The site on this HTH asnC-type domain-containing protein poses a mixed chemical problem. A binder has to cover greasy side chains spread over a strand, a helix and nearby loops, while finding hydrogen-bond partners for the backbone groups it takes out of water.

Target sequence: MTLDPLDKKLISILNRNGRENNSDIARELSISEGTVRNRIKKLTDSGILKVSGLLNPDTVPEKQLVFLGVKIAVSKDLRNLAEKISVLEGVQAAYITTGRYDIIVEVWLNVKYGLIQFLSETLASIDGITSTESFLIMKSYNKWISQEEE

Starting minibinder, 93 residues: GEREAELRLQFRRVRDTFKSFLDFFKGKYGKEVDVEAWERKLAGLELRDDMDEEELEDILERAADLFEEFSAKTAKYVEGPVYVILRGQPPPQ

A model of the two together, with the target as the first chain:
Amino acid sequence: MTLDPLDKKLISILNRNGRENNSDIARELSISEGTVRNRIKKLTDSGILKVSGLLNPDTVPEKQLVFLGVKIAVSKDLRNLAEKISVLEGVQAAYITTGRYDIIVEVWLNVKYGLIQFLSETLASIDGITSTESFLIMKSYNKWISQEEE
Amino acid sequence: GEREAELRLQFRRVRDTFKSFLDFFKGKYGKEVDVEAWERKLAGLELRDDMDEEELEDILERAADLFEEFSAKTAKYVEGPVYVILRGQPPPQ
């Protein structure tokens, strides 16, 4: 699915204020509320747009943002392993990358036991990982965390 | 001010994460690792209410260095060592 100019304007409005209601968007863009609703639904259903509340990670003292560098044993398994990692509890994102690591993982974990449990239990359950390195993020600039139900 | 509050939060996050690793190692590898020695070193890094920003930056760096040293020496028991990156810079992608 490709974005037309109306989709781009709609996305821009929601990026500025994700709580903008459909009637106000419709008025700004000179279209019907039904059109706004249908376009938002198409964008979200297709995975192009996500509208959510975001947290500033530096304001949540009981949680910790961690980046992991992951190496895998067999390069042909790269996509499958990245997909498996991406759905683990606490994982914000997984990236297939060039360089020293095969996969970079962002995790959002409780400071109390979250990281050690993720390493020793959760990640350990995935065959094919040969090593990991963990980087505790001390301070974030322009990082917003999407946190769903725990 | 605001800067001091940030540094105190960063220190508490490092300390609490490190304590969690120490508890794990004490329970599982207490014969192989002298966890009490590490606990004493960490306990020696105390926040005081009268610390200024430079002192807070120093104690945070010392806690992070201690945790990194611990993780490097114990990496064989967990998947990869824990590295602490001061001042919020992410690793290269």
């Amino acid at each position: 699915m490709t974005l037309d100019p109306l989709d781009k304007k709609l996305i821009s409005i929601l990026n500025r204020n994700g709580r903008e209601n459909n009637s106000d968007i419709a008025r700004e863009l000179s279209i019907s509320e039904g059109t706004v609703r249908n376009r938002i639904k198409k964008l979200t259903d297709s995975g192009i747009l996500k509208v959510s509340g975001l947290l500033n990670p530096d304001t949540v003292p009981e949680k910790q943002l961690v980046f992991l560098g992951v190496k895998i044993a067999v390069s042909k398994d790269l996509r499958n392993l990245a997909e498996k990692i991406s759905v683990l509890e606490g994982v914000q994102a997984a990236y297939i990358t060039t360089g020293r690591y095969d996969i970079i993982v962002e995790v959002w974990l409780n400071v109390k036991y979250g990281l050690i449990q993720f390493l020793s239990e959760t990640l350990a359950s995935i065959d094919g990982i040969t090593s990991t390195e963990s980087f505790l993020i001390m301070k974030s600039y322009n990082k917003w965390i999407s946190q769903e139900e725990e | 001010g605001e800067r001091e509050a940030e540094l105190r939060l960063q220190f508490r996050r490092v300390r609490d994460t490190f304590k969690s690793f120490l508890d794990f190692f004490k329970g599982k590898y207490g014969k192989e690792v002298d966890v009490e020695a590490w606990e004493r070193k960490l306990a020696g890094l105390e926040l005081r209410d009268d610390m200024d920003e430079e002192e807070l930056e120093d104690i945070l760096e010392r806690a992070a260095d201690l945790f990194e040293e611990f993780s490097a020496k114990t990496a064989k028991y967990v998947e990869g060592p824990v590295y602490v990156i001061l001042r919020g810079q992410p690793p290269p992608q």

The binder meets the site mainly with its first helix and a short strand flanked by loops. All structures and outcomes here come from computational prediction, not measurement. Mutations are always in the binder, and each variant is compared with the template, meaning the best design so far.

The variant with Q to R at position 10 is judged equivalent to the starting template in predicted binding. On the first helix, Q10 rests against target M138. Arginine hydrogen bonds to that residue's backbone and touches target K139, but this puts two positive charges close together, which may cancel any gain. The template keeps Q10.

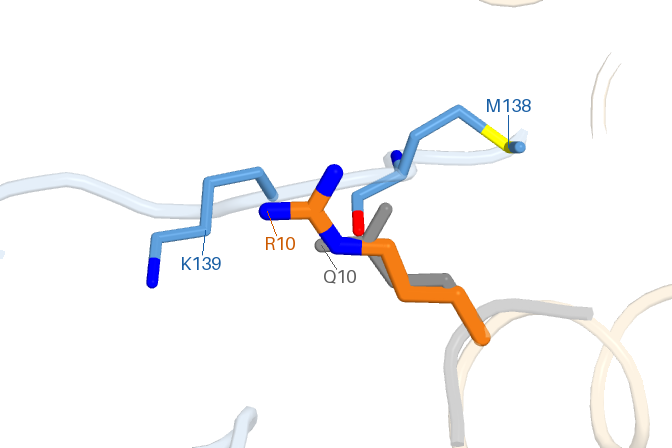
Q to R at position 10, with the old side chain gray, the new one orange, and target M138 and K139 blue. These views use one predicted model apiece and draw its polar contacts as dashes; some don't hold up in repeat predictions, and the text doesn't count them.

Incorporating R to K at position 13 is predicted to boost affinity. Both side chains reach from the first helix to hydrogen bond with the backbone of target P57, V60 and K63. Lysine also lies against target P61 and V111, although binder D16 loses its own V111 contact. The slimmer cation probably fits this loop better, and K13 enters the template.

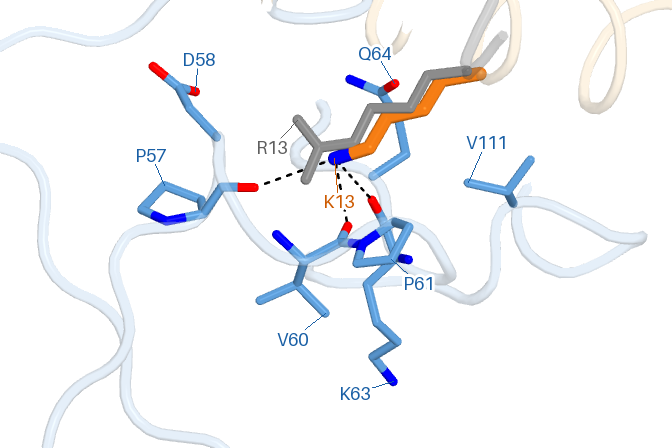
R to K at position 13, among target P57, V60, P61, K63 and V111.

If L to E at position 9 and Q to N at position 10 are introduced, the computed verdict is no real change. L9 leans on target P61, which glutamate only grazes. Asparagine stays against target M138 but lacks the backbone hydrogen bond that Q10 makes in this template. The binder shifts and its T17 gains a hydrogen bond to target Q64, perhaps compensating. Neither mutation is kept.

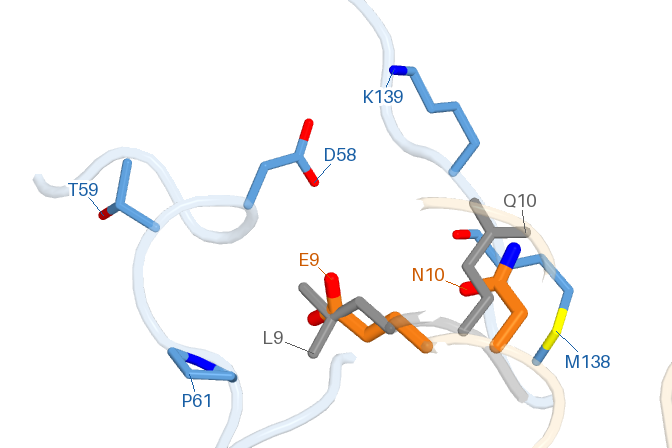
L to E at position 9 and Q to N at position 10, near target P61 and M138.

Set I to L at position 85 against the template, and the variant is modelled to bind tighter. In the template, this strand isoleucine only skims the target. Leucine settles against target F135 and I137 and makes backbone hydrogen bonds with L136 and M138. Moving the side-chain branch outward may let the strands pair more closely. L85 joins K13 in the template.

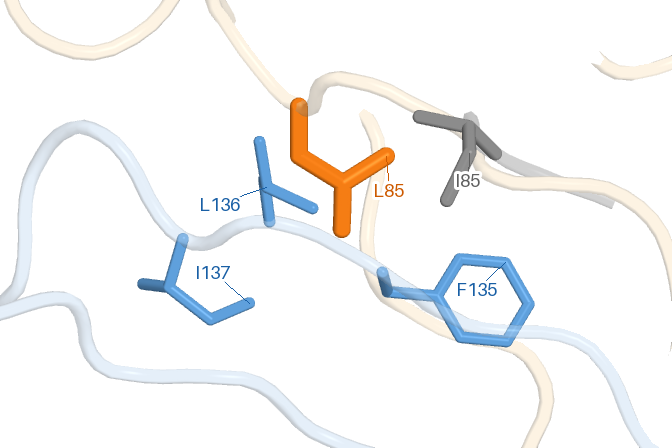
I to L at position 85 beside target F135, L136 and I137, with the old binder laid onto the new pose.

With F to E at position 24, predicted binding is judged far worse. From the first helix, F24 covers I116 and S120 on a target helix. Glutamate reaches only I116, while binder S20 and D23 loosen their hold on target Y113 and binder F21 leaves target L119. Putting a carboxylate against a greasy surface is probably costly, and F24 stays.

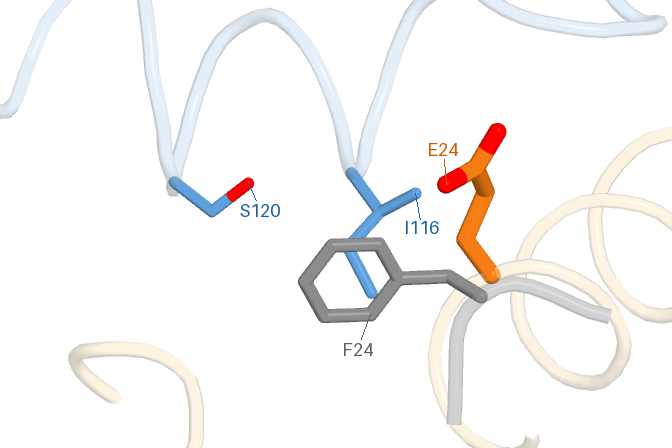
F to E at position 24, facing target I116 and S120.

Incorporating F to K at position 24 is expected to reduce affinity. Lysine keeps contact with target I116 and forms a salt bridge to E121, but gives up S120. The ion pair apparently cannot replace the ring's broad contact, so the template is unchanged.

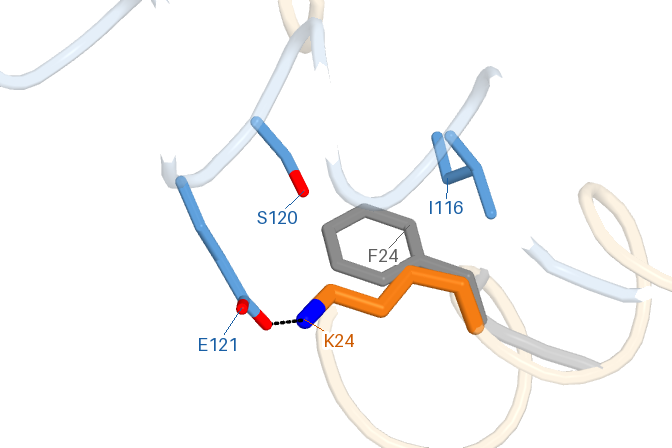
F to K at position 24, with target I116, S120 and E121.

If P to G at position 81 and V to P at position 82 are introduced, the prediction is severe impairment. P81 touches target E133 and pairs with the S134 backbone, whereas glycine holds no lasting contact. V82 nestles among target L115, S134 and L136, whereas proline only brushes S131 and T132 in a shifted pose. Glycine adds flexibility and proline lacks a backbone NH, so either could upset the strand. Both are dropped.

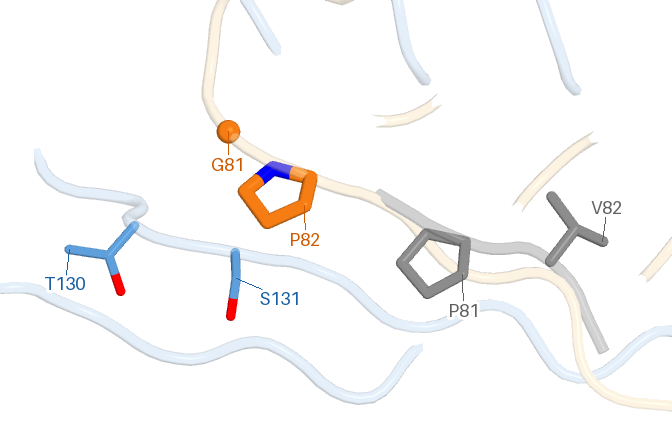
P to G at position 81 and V to P at position 82 near target T130 and S131, with the old binder overlaid on the new pose.

Next, P to R at position 91 versus the template: the variant is predicted to bind more weakly. This loop proline sits against target F67 and F135, while arginine finds no stable partner. The binder shifts, and its E79 loses its backbone bonds to target T132. A compact nonpolar ring seems to suit the aromatic pair, and P91 stays.

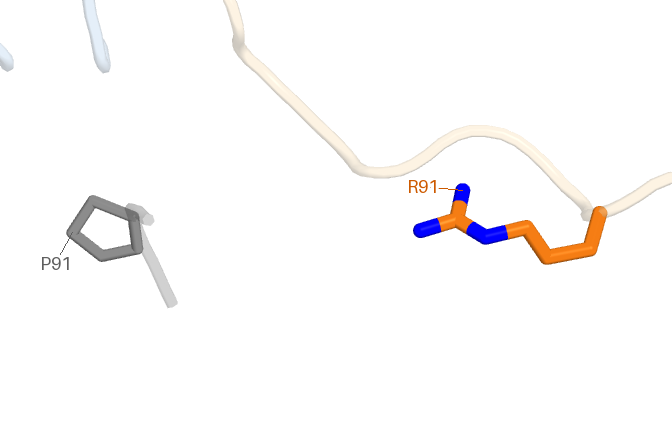
P to R at position 91, with the old binder overlaid on the new pose.

The variant with V to L at position 84 is judged far worse in modelled binding. Valine contacts target M138 from the binder strand, but leucine ends up at target E133 as the pose moves. Binder V14 also loses target M138. The longer side chain may not fit the original strand alignment, so V84 is retained.

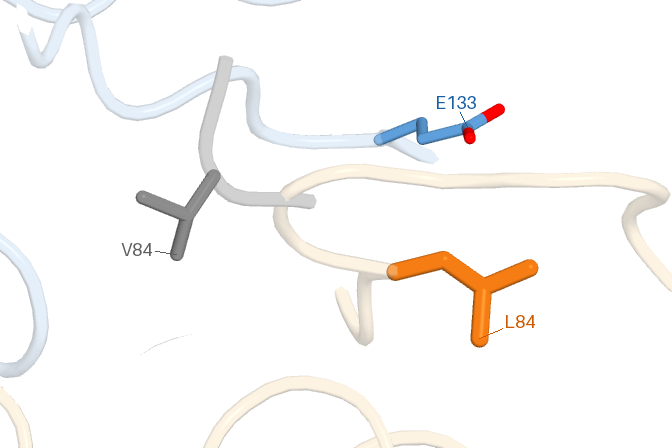
V to L at position 84 beside target E133, with the old binder overlaid on the new pose.

Incorporating K to R at position 13 with V to T at position 82 is predicted to reduce affinity sharply. Arginine still bonds to the target backbone but loses lysine's contact with target P61. Threonine, though shaped like valine, keeps none of its contacts with target L115, S134 and L136, and binder L85 loses its backbone pairing. A hydroxyl may be unwelcome there, but reversing the earlier lysine gain probably contributes too. Neither is kept.

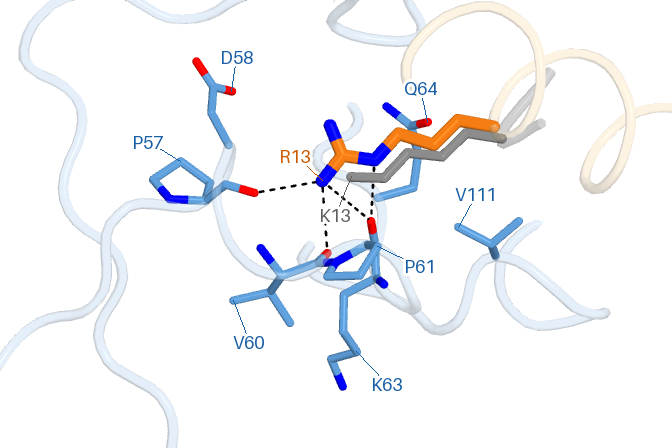
K to R at position 13, among target P57, V60, P61, K63 and V111.

If E to A at position 79 and L to Y at position 85 are introduced, expected binding stays about the same. In the loop before the strand, alanine preserves glutamate's contacts with target L119 and T132, suggesting that the charge is dispensable. Tyrosine retains backbone pairing with target L136 but loses leucine's other contacts. Why that costs so little is unclear, and the template stands.

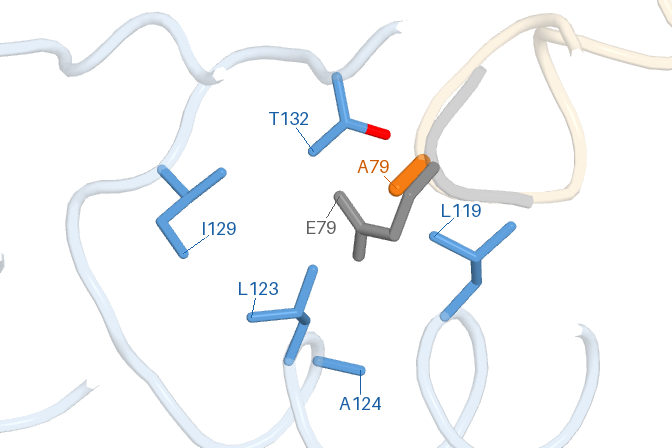
E to A at position 79, near target L119 and T132.

Compare K to F at position 13 plus Q to I at position 93 with the template, and the variant is computed to bind more weakly. Phenylalanine touches target P61, V111 and M138, but cannot supply lysine's hydrogen bonds to V60 and K63. At the binder's tip, isoleucine meets target I104, which glutamine hardly reaches. The lost bonds are a plausible cause, though the mutations are not separated. Both are discarded.

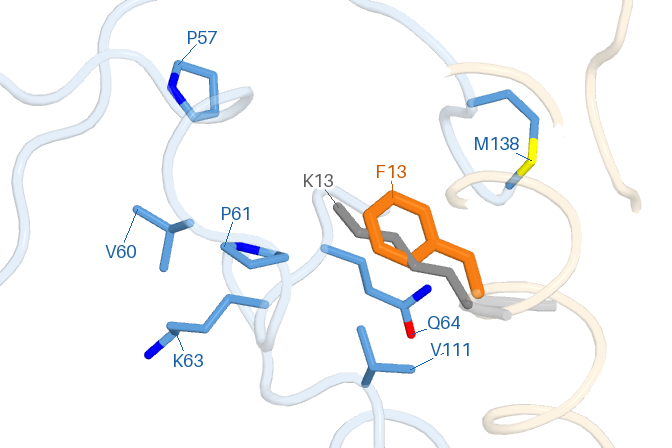
K to F at position 13, with target V60, P61, K63, V111 and M138.

For F to M at position 24, predicted binding is judged worse. Methionine keeps target I116 but misses S120, and binder F21 and L85 also lose contacts. Hydrophobicity alone seems insufficient here, which points to the ring's size and shape. F24 remains.

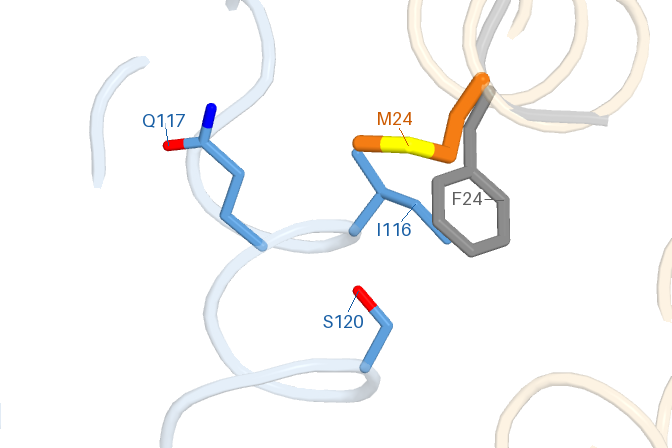
F to M at position 24, facing target I116, Q117 and S120.

Incorporating L to F at position 85 and P to T at position 92 is expected to lower affinity. The pose shifts, and F85 pairs with the backbone of target S134 instead of L136 and M138. Threonine loses the loop proline's contact with target F135. Since a variant with tyrosine at 85 is tolerated, aromatic bulk alone is a doubtful explanation. Neither mutation carries forward.

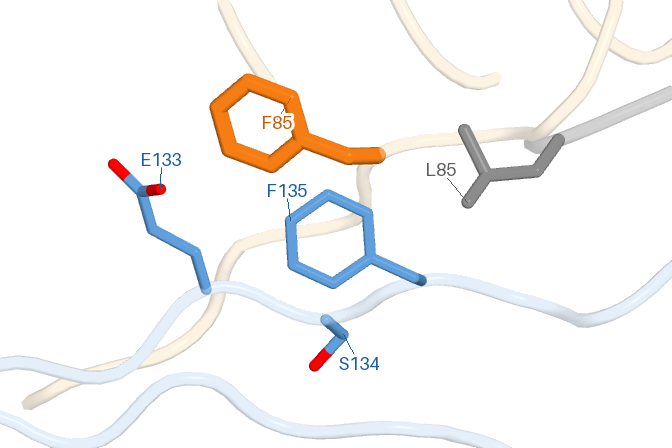
L to F at position 85 near target E133, S134 and F135, with the old binder overlaid on the new pose.

If V to K at position 14 is introduced, the computed verdict is a large impairment. V14 presses on target M138 from the first helix, while lysine scarcely reaches L136 or M138. The binder moves and loses the bonds between its E79 and target T132. A long, charged side chain probably cannot settle in this nonpolar spot, so V14 stays.

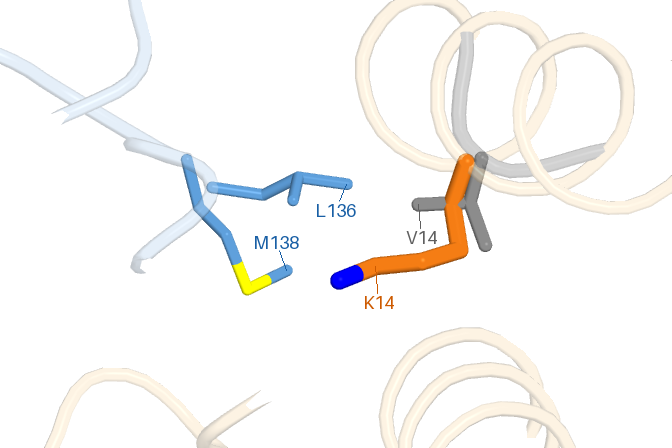
V to K at position 14, beside target L136 and M138.

Now P to T at position 91 versus the template: the variant is modelled to bind more weakly. Threonine fails to hold target F67 and F135, and binder Y83 loses its hydrogen bond to target E133. With both a small and a large replacement falling short, proline's shape or rigidity probably matters. It remains in the template.

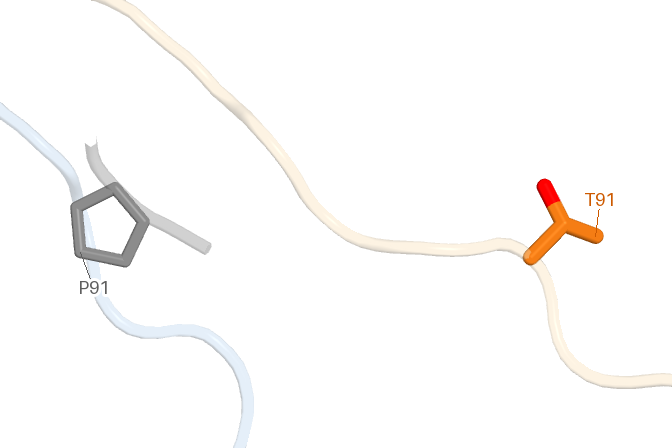
P to T at position 91, with the old binder overlaid on the new pose.

The variant with E to D at position 79 is judged equivalent in predicted binding. The shorter aspartate loses target L119 but still touches T132 and pairs with its backbone. That suggests the main chain does the useful work here. The template is unchanged.

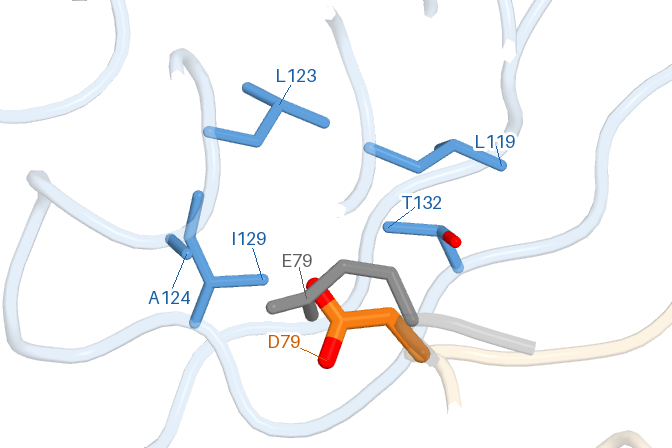
E to D at position 79, near target L119 and T132.

Incorporating T to I at position 17 and E to G at position 79 is predicted to boost affinity. On the first helix, T17 touches only target L136, while isoleucine also reaches Q64 and V111. Glycine gives up glutamate's packing against target L119 and T132 but preserves backbone pairing with T132. Fuller packing at 17 is a plausible reason, although neither mutation is tested alone. Both enter the template.

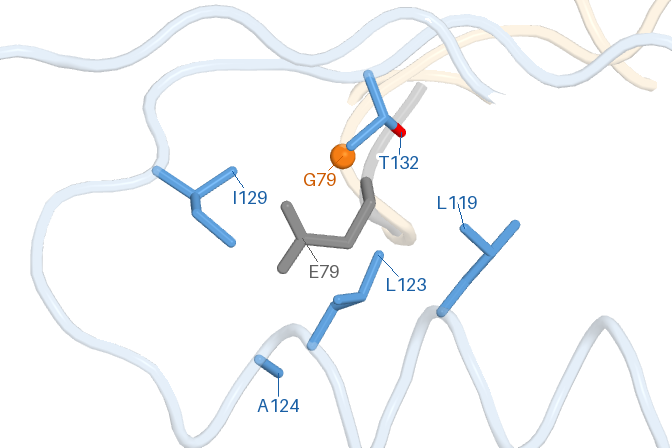
E to G at position 79, near target L119 and T132.

That variant is the best overall, with far better predicted binding than the start. It carries K13, I17, G79 and L85.

Its sequence: GEREAELRLQFRKVRDIFKSFLDFFKGKYGKEVDVEAWERKLAGLELRDDMDEEELEDILERAADLFEEFSAKTAKYVGGPVYVLLRGQPPPQ

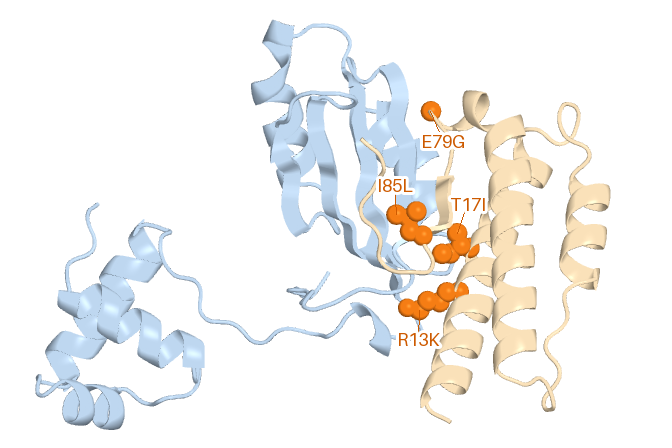
The whole final complex, with the target pale blue, the binder pale orange and side chains that differ from the start as orange spheres.

For this target, the predictions favor a binder that pairs its backbone along target T132 to K139 and covers the neighbouring nonpolar surface with closely fitting side chains. On the binder strand, that means small valines at 82 and 84, and leucine over isoleucine at 85. Beyond the strand, they favor proline at 91 against target F67 and F135.

On the binder's first helix, they favor lysine at 13 to bond with the target backbone, valine at 14 against target M138, and phenylalanine at 24 over target I116 and S120. Isoleucine at 17 is favored at least in combination with glycine at 79. Binder positions 9, 10 and 79 tolerate the substitutions tried.

The changes to avoid, according to the predictions, are charge at 14 or 24, extra length at 84, loss of the ring at 24 or 91, and combinations that disturb the start of the strand at 81 and 82.